The starting design is an 89-residue minibinder that lays its first two helices against a mostly helical patch of its target, an endolysin (possibly just one domain of it).

Target sequence: PENLVVYNDGADQRAAEYLADRLACPTINNARKFDYSNVKNVYAVGGNKEQYTSYLTTLIAGSTRYTTMQAVLDYIKNLK

Starting design: MSRPQRYFIEFLQELAEDMKGNASGEDAAAALNFAKEVGFSIREFVSLMFREGERRDVERILRDLIRYLRSKGDHADAAELARLLKEAS

This is the structural model for those sequences.
């Protein structure tokens, strides 16, 4: 797929779902085994880059679930 | 109700659980910004907060939100929230 949004179990699912809705792409829970090598853009929502695949292209995260949502909103604002 | 608005409602329900804890004015500001993004007014945001959270908790976090917004120079939103909080009292 062109885009895929990955999130960890817990607090960041809603932010990830909103980003995926705006990108018109699917989400995947990071706990699932998945081959990311054919994904052009891998977006992670929440946490830090060490938690995710080395194929990660973009991390969108704040220090809390709420500031992570703010980071998603800021990212979307700049997608002109 | 649109799909993005449904995502916001679910997000707000999670915030309502955290309002009993240490959710901050900055956290509430993110929620307000999300509400605006998906098309809710500040009045609708406040109404939804009182629908989802316990009164004392909502009043506390809205006061914290007002303080936060004033500290960032967002006086128009802070003033409207203050009016709405007074109406709800």
């Amino acid at each position: 797929p062109e885009n895929l949004v990955v999130y960890n179990d817990g607090a960041d699912q809603r932010a990830a779902e909103y980003l995926a809705d705006r990108l018109a792409c699917p989400t995947i829970n990071n706990a699932r085994k998945f081959d990311y090598s054919n994904v052009k853009n891998v977006y992670a929502v929440g946490g830090n880059k060490e938690q995710y695949t080395s194929y990660l292209t973009t991390l969108i995260a704040g220090s809390t679930r709420y500031t992570t949502m703010q980071a998603v909103l800021d990212y979307i604002k700049n997608l002109k | 109700m649109s799909r993005p608005q449904r995502y916001f409602i679910e997000f707000l329900q999670e915030l309502a659980e955290d309002m009993k804890g240490n959710a901050s004015g900055e956290d509430a500001a993110a929620a307000l910004n999300f509400a605006k993004e998906v098309g809710f007014s500040i009045r609708e945001f406040v109404s939804l907060m009182f629908r989802e959270g316990e009164r004392r908790d909502v009043e506390r976090i809205l006061r914290d939100l007002i303080r936060y917004l004033r500290s960032k120079g967002d006086h128009a939103d802070a003033a409207e929230l203050a009016r709405l909080l007074k109406e709800a009292s």

From the binder's first helix, Arg3 forms a salt bridge with target Asp21, Glu10 and Glu14 pair with target arginines, and Phe11, Leu15 and Asp18 meet target Tyr66. The second helix runs from the target's loop residue Thr64, past Tyr66 and Gln70, to Tyr18 and Leu73.

All structures and binding outcomes here are computed predictions, not measurements. Each design is compared with the parent sequence, the best so far, and every change is in the binder.

Is the Glu26Tyr + Asp27Phe design predicted to bind more strongly than the parent sequence? In the second helix, Glu26 rests against target Thr67, while Asp27 hydrogen-bonds to target Thr64 and touches Tyr66.

Result: No, it is predicted to be weaker, and the parent stays. The new rings still reach target Thr67 and Tyr66, but phenylalanine cannot make the hydrogen bond to Thr64, a plausible part of the cost.

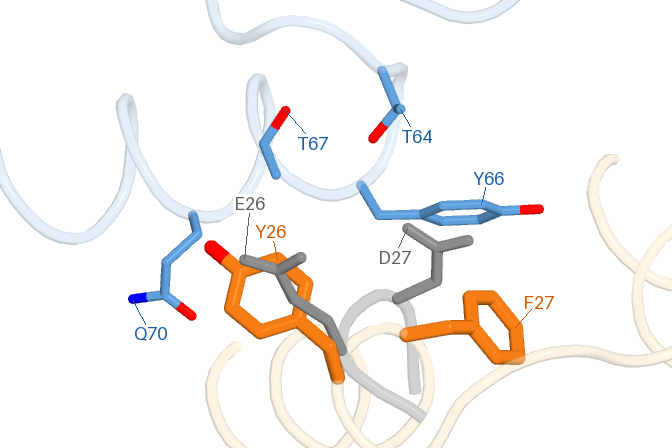
Glu26Tyr + Asp27Phe near target Thr64, Tyr66, Thr67 and Gln70, with old side chains gray, new ones orange and target residues blue. Each close-up shows one of several predicted models, with close polar atoms joined by dashes; the text goes by what most predictions agree on, which may be fewer bonds.

True or false: Asp27Leu + Phe34Leu weakens predicted binding? Asp27 bonds to target Thr64, and Phe34, further along the second helix, sits against target Tyr18, Met69 and Leu73.

Result: True, predicted binding is far weaker, and the pair is dropped. No reliable binding arrangement emerges. Losing a hydrogen bond and shrinking a hydrophobic contact could both contribute.

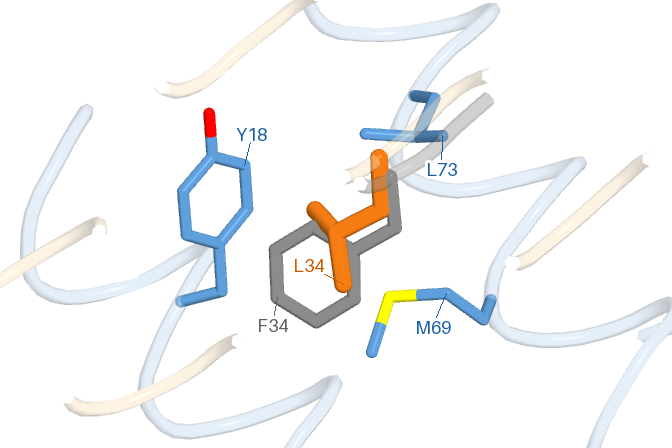
Phe34Leu beside target Tyr18, Met69 and Leu73.

What does Asp18Ile + Ala30His do to predicted affinity? Asp18 in the first helix and Ala30 in the second both touch target Tyr66, and Asp18 also hydrogen-bonds to it.

Result: It sharply reduces predicted affinity, so the parent stands. The binder cannot be placed with confidence. Isoleucine has no polar group to replace the aspartate's, and histidine needs more room than alanine, but this design cannot separate those effects.

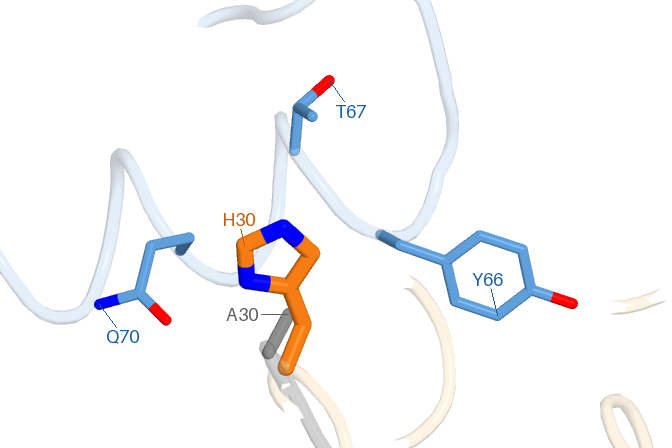
Ala30His beside target Tyr66, Thr67 and Gln70.

Is Glu26Gly + Ala30Glu expected to give a stronger binder? Glu26 lies against target Thr67, and Ala30 against target Tyr66.

Result: No, it is expected to be much weaker and is discarded. Its position on the target is uncertain. Glycine may loosen the second helix, and glutamate may bring an unpaired charge against the target's tyrosine ring.

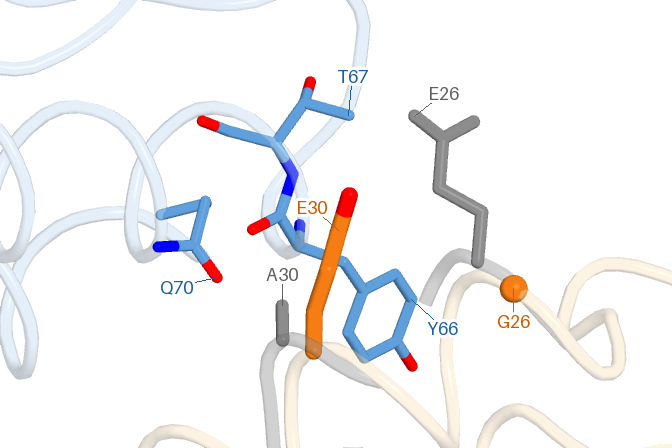
Glu26Gly + Ala30Glu near target Tyr66, Thr67 and Gln70.

True or false: Asp27Arg + Ala29Pro makes modelled binding weaker? Asp27 contacts target Thr64 and Tyr66, whereas Ala29 only grazes target Gln70.

Result: True, modelled binding weakens, and neither change is kept. Arg27 touches target Tyr66 without bonding to Thr64, Pro29 remains marginal, and binder Asp18 loses its packing against Tyr66. The missing hydrogen bond may matter, as may proline's tendency to distort a helix.

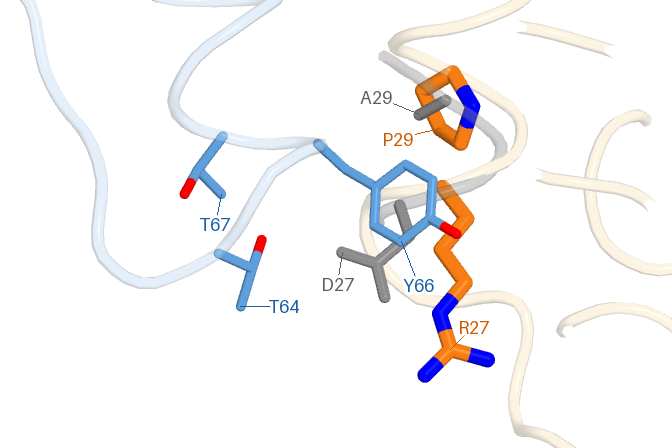
Asp27Arg + Ala29Pro near target Thr64, Tyr66 and Thr67.

What does Tyr7Asp + Gln13Arg do to computed affinity? In the first helix, Tyr7 lies across target Glu17, Tyr18 and Asp21, while Gln13 has no lasting contact with the target.

Result: It raises computed affinity, and this design becomes the parent sequence. Asp7 only brushes target Arg14, and Arg13 stays off the interface. Binder Leu15 gains a backbone hydrogen bond with target Tyr66, and Asp27 settles against target Thr64. Binder Glu10 loses both its salt bridge to target Arg14 and its unfavorable closeness to Glu17, while binder Val38 eases away from target Tyr18. Removing the bulky ring may let the binder reseat, though neither change is tested alone.

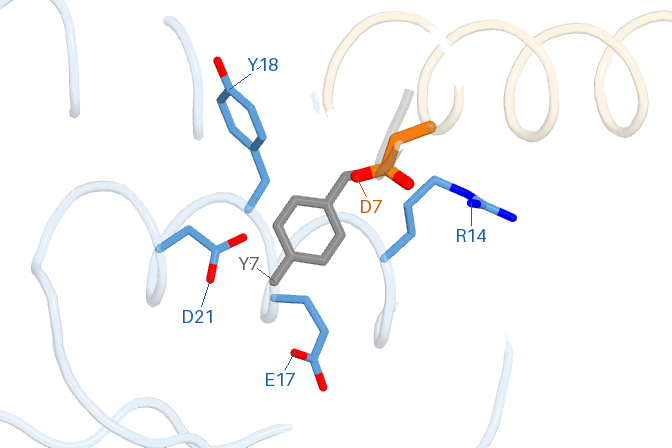
Tyr7Asp among target Arg14, Glu17, Tyr18 and Asp21.

Is Asp18Ser + Val38Thr predicted to bind more strongly than the parent sequence? Asp18 both packs against and hydrogen-bonds to target Tyr66, and Val38, in the second helix, now hardly reaches target Tyr18.

Result: No, predicted binding is far weaker, and the parent stays. Ser18 keeps the hydrogen bond but not the packing, and Thr38 makes no regular contact. Binder Asp27 loses packing with target Thr64, and binder Glu37 its hydrogen bond to target Tyr18. A hydrogen bond alone may be insufficient at position 18, although threonine could also disturb the second helix.

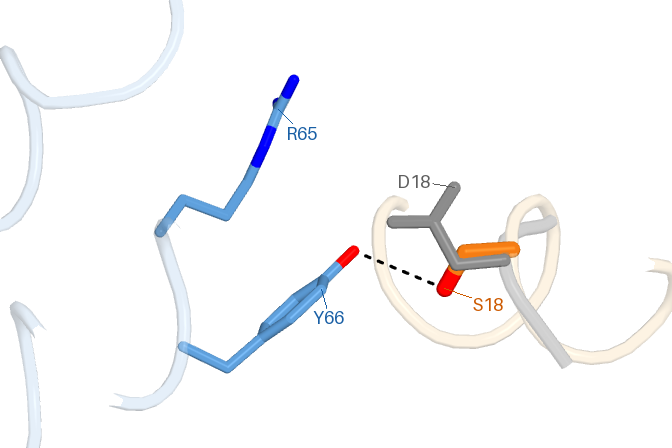
Asp18Ser beside target Arg65 and Tyr66.

True or false: Phe11Asp + Phe34Tyr weakens expected binding? Phe11 contacts target Arg14, Tyr66 and Met69, and Phe34 covers target Tyr18, Met69 and Leu73.

Result: True, expected binding falls steeply, and the pair is set aside. There is no dependable model of the complex. Both changes put polar groups into largely hydrophobic contacts, where shedding water is probably costly.

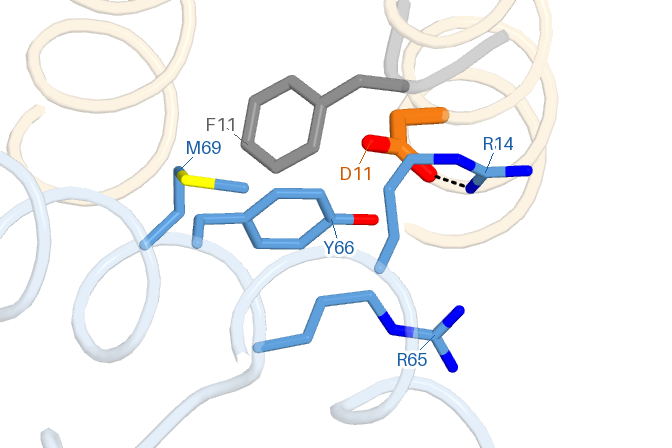
Phe11Asp among target Arg14, Arg65, Tyr66 and Met69.

What does Ala30His + Asn33Met do to predicted affinity? Ala30 touches target Tyr66, and Asn33, one helical turn along, hydrogen-bonds to target Gln70.

Result: It leaves predicted affinity about the same, so the parent is retained. His30 contacts target Tyr66 and takes over the hydrogen bond to Gln70, while Met33 only skims target Gln70 and Leu73. The start of the first helix gains packing, but binder residues 14, 15 and 18 each give up an interaction with target Tyr66. Gains and losses may cancel. Since histidine can fit here, Asp18Ile looks the likelier problem in its earlier pairing, though the parent differed.

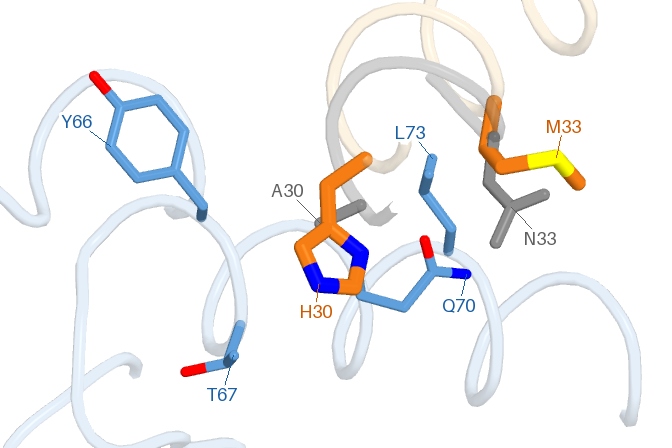
Ala30His + Asn33Met near target Tyr66, Thr67, Gln70 and Leu73.

Is Phe11Met + Leu15Lys computed to be a stronger binder? Phe11 meets target Arg14, Tyr66 and Met69, while Leu15 lies against Tyr66 and shares a backbone hydrogen bond with it.

Result: No, it is computed to be far weaker and is dropped. No trustworthy placement is found. A charged lysine may be poorly suited to leucine's place against the ring, though methionine's share is unknown.

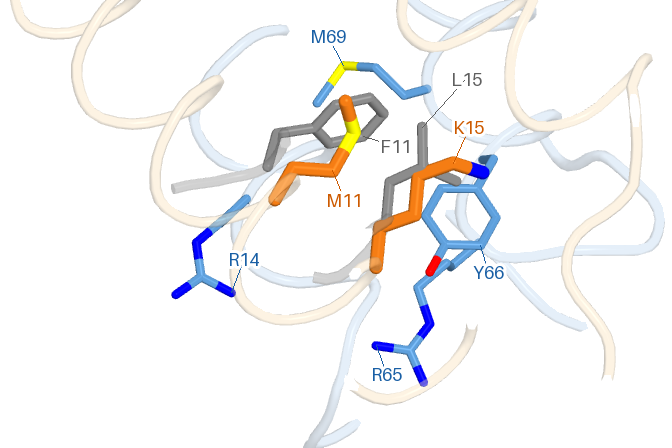
Phe11Met + Leu15Lys near target Arg14, Arg65, Tyr66 and Met69.

True or false: Phe11Leu + Glu14Asp weakens predicted binding? Phe11 touches target Arg14, Tyr66 and Met69. Glu14 forms salt bridges with target Arg14 and Arg65, plus a backbone hydrogen bond with Tyr66.

Result: False, predicted binding becomes stronger, and both changes enter the parent sequence. Leu11 nestles against target Arg65 and Tyr66. Asp14 keeps the salt bridges and hydrogen bond while adding packing with those same two residues, and binder Asp7 now rests on target Arg14. Together, the smaller side chains may allow a closer fit while preserving hydrophobic character and charge.

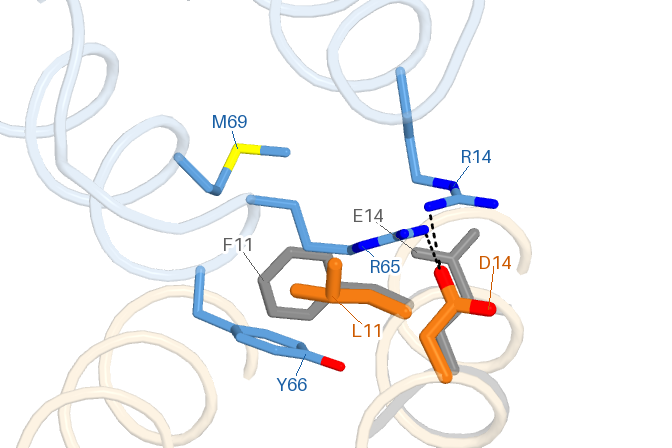
Phe11Leu + Glu14Asp near target Arg14, Arg65, Tyr66 and Met69.

What does Asp7Ser + Leu15Met do to modelled affinity? Asp7 leans on target Arg14, and Leu15 on target Tyr66.

Result: It reduces modelled affinity, and the parent stands. Met15 preserves leucine's contacts, but Ser7 scarcely reaches target Arg14 and Glu17. Binder Glu10 gains contact with Arg14, while binder Asp14 loses packing with target Tyr66. Removing a negative charge near the arginine, or altering the fit around the tyrosine, could account for the decline.

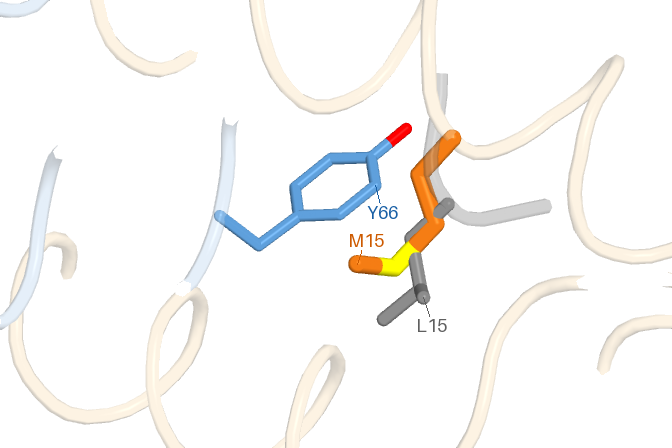
Leu15Met beside target Tyr66.

Is Asp27Val + Phe34Gly expected to bind more strongly than the parent sequence? Asp27 bonds to target Thr64 and touches Tyr66, and Phe34 spans target Tyr18, Met69 and Leu73.

Result: No, it is expected to be much weaker and is not kept. The modelled complex is too uncertain to read. Valine cannot replace the side-chain hydrogen bond, and glycine probably leaves a cavity and a less stable helix.

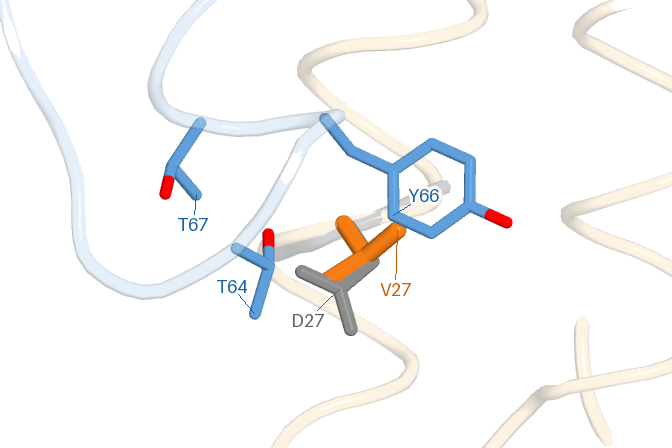
Asp27Val, laid onto the earlier design's pose, near target Thr64, Tyr66 and Thr67.

True or false: Leu11Asp + Asp14Glu weakens computed binding? Both old residues pack against target Arg65 and Tyr66, and Asp14 pairs its charge with target Arg14 and Arg65.

Result: True, computed binding is far weaker, and the parent stays. Binder Asp11 and Asp7 gain salt bridges to target Arg14, but Glu14 keeps only the bridge to Arg65. Positions 11 and 14 let go of target Tyr66, and binder Leu15 loses its backbone hydrogen bond there. New charge pairs apparently cannot make up for the lost fit around that ring.

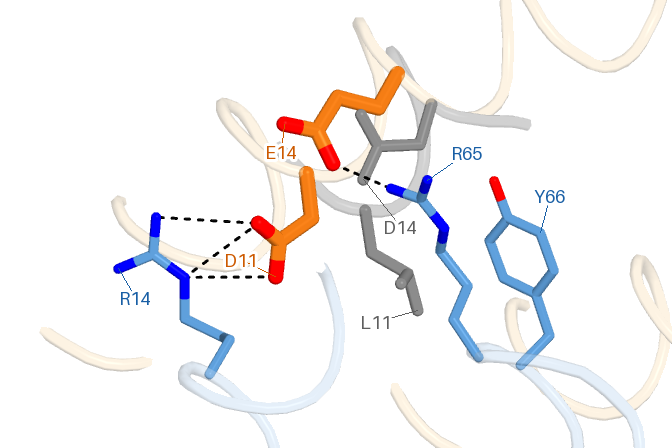
Leu11Asp + Asp14Glu near target Arg14, Arg65 and Tyr66.

What does Ala31Val + Ala88Leu do to predicted affinity? Neither Ala31, in the second helix, nor Ala88, in the fifth, consistently touches the target.

Result: It raises predicted affinity, and both changes carry forward. Val31 reaches target Tyr66, while Leu88 remains off the interface. Binder Leu11 gains contact with target Met69, and binder Glu10 with target Arg14. Valine plausibly fills a small gap beside the tyrosine, but an effect of Leu88 on the binder's fold cannot be excluded.

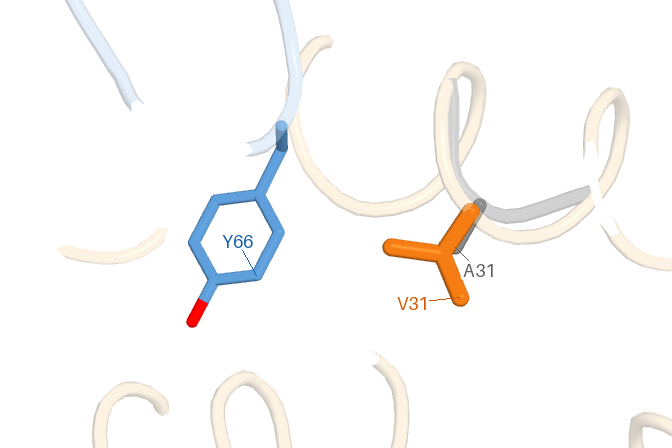
Ala31Val beside target Tyr66.

Is Val31Phe + Phe34Leu predicted to be a stronger binder? Val31 touches target Tyr66, and Phe34 rests on target Tyr18, Met69 and Leu73.

Result: No, it is predicted to be far weaker, and the parent is retained. No convincing bound arrangement appears. Phenylalanine may crowd position 31, while leucine may underfill position 34.

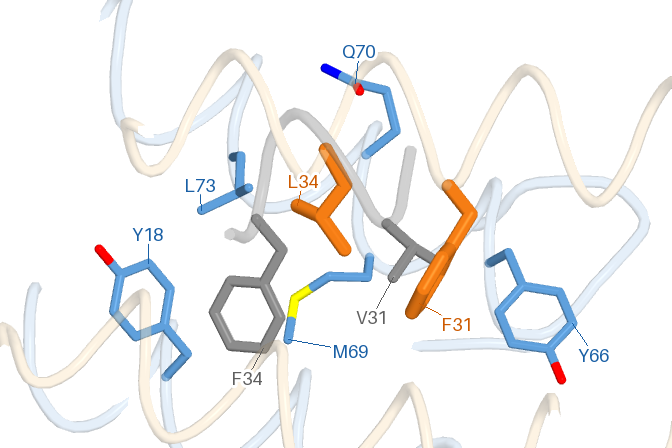
Val31Phe + Phe34Leu near target Tyr18, Tyr66, Met69, Gln70 and Leu73.

The best design overall carries Tyr7Asp + Phe11Leu + Gln13Arg + Glu14Asp + Ala31Val + Ala88Leu, and it is predicted to bind far better than the starting design.

Final sequence: MSRPQRDFIELLRDLAEDMKGNASGEDAAAVLNFAKEVGFSIREFVSLMFREGERRDVERILRDLIRYLRSKGDHADAAELARLLKELS

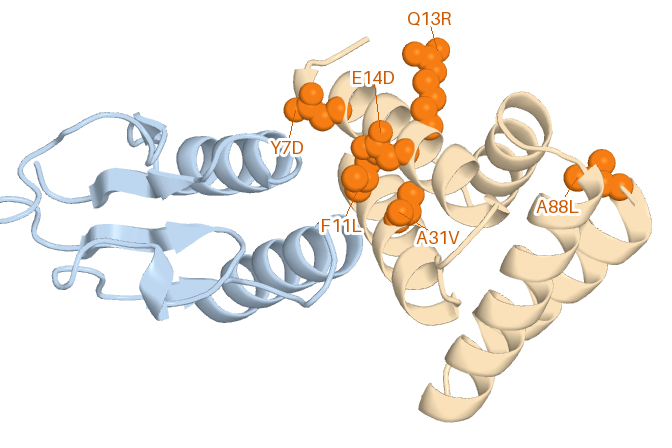
The whole final complex, with the target pale blue, the binder pale orange and side chains that differ from the start as orange spheres.

For this target, the predictions favor a close fit around its Tyr66. The binder supplies that with modest hydrophobic side chains, Leu11, Leu15, Ala30 and Val31, although position 30 can accept histidine alongside Met33. Around them, the favored residues are short and acidic: Asp14 pairs with target Arg14 and Arg65, Asp18 bonds to target Tyr66, and Asp27 bonds to target Thr64. At the edge, designs with Asp7 near target Arg14 fare better than their tyrosine or serine counterparts. Binder Phe34 covers the hydrophobic patch of target Tyr18, Met69 and Leu73, flanked by hydrogen bonds from binder Asn33 and Glu37.

The predictions disfavor designs that put charge at binder positions 11, 15 or 30, replace Asp18, Asp27 or Phe34, place a large ring at 31, or bring glycine or proline into the second helix. Because all changes come in pairs, these preferences for individual positions remain inferences.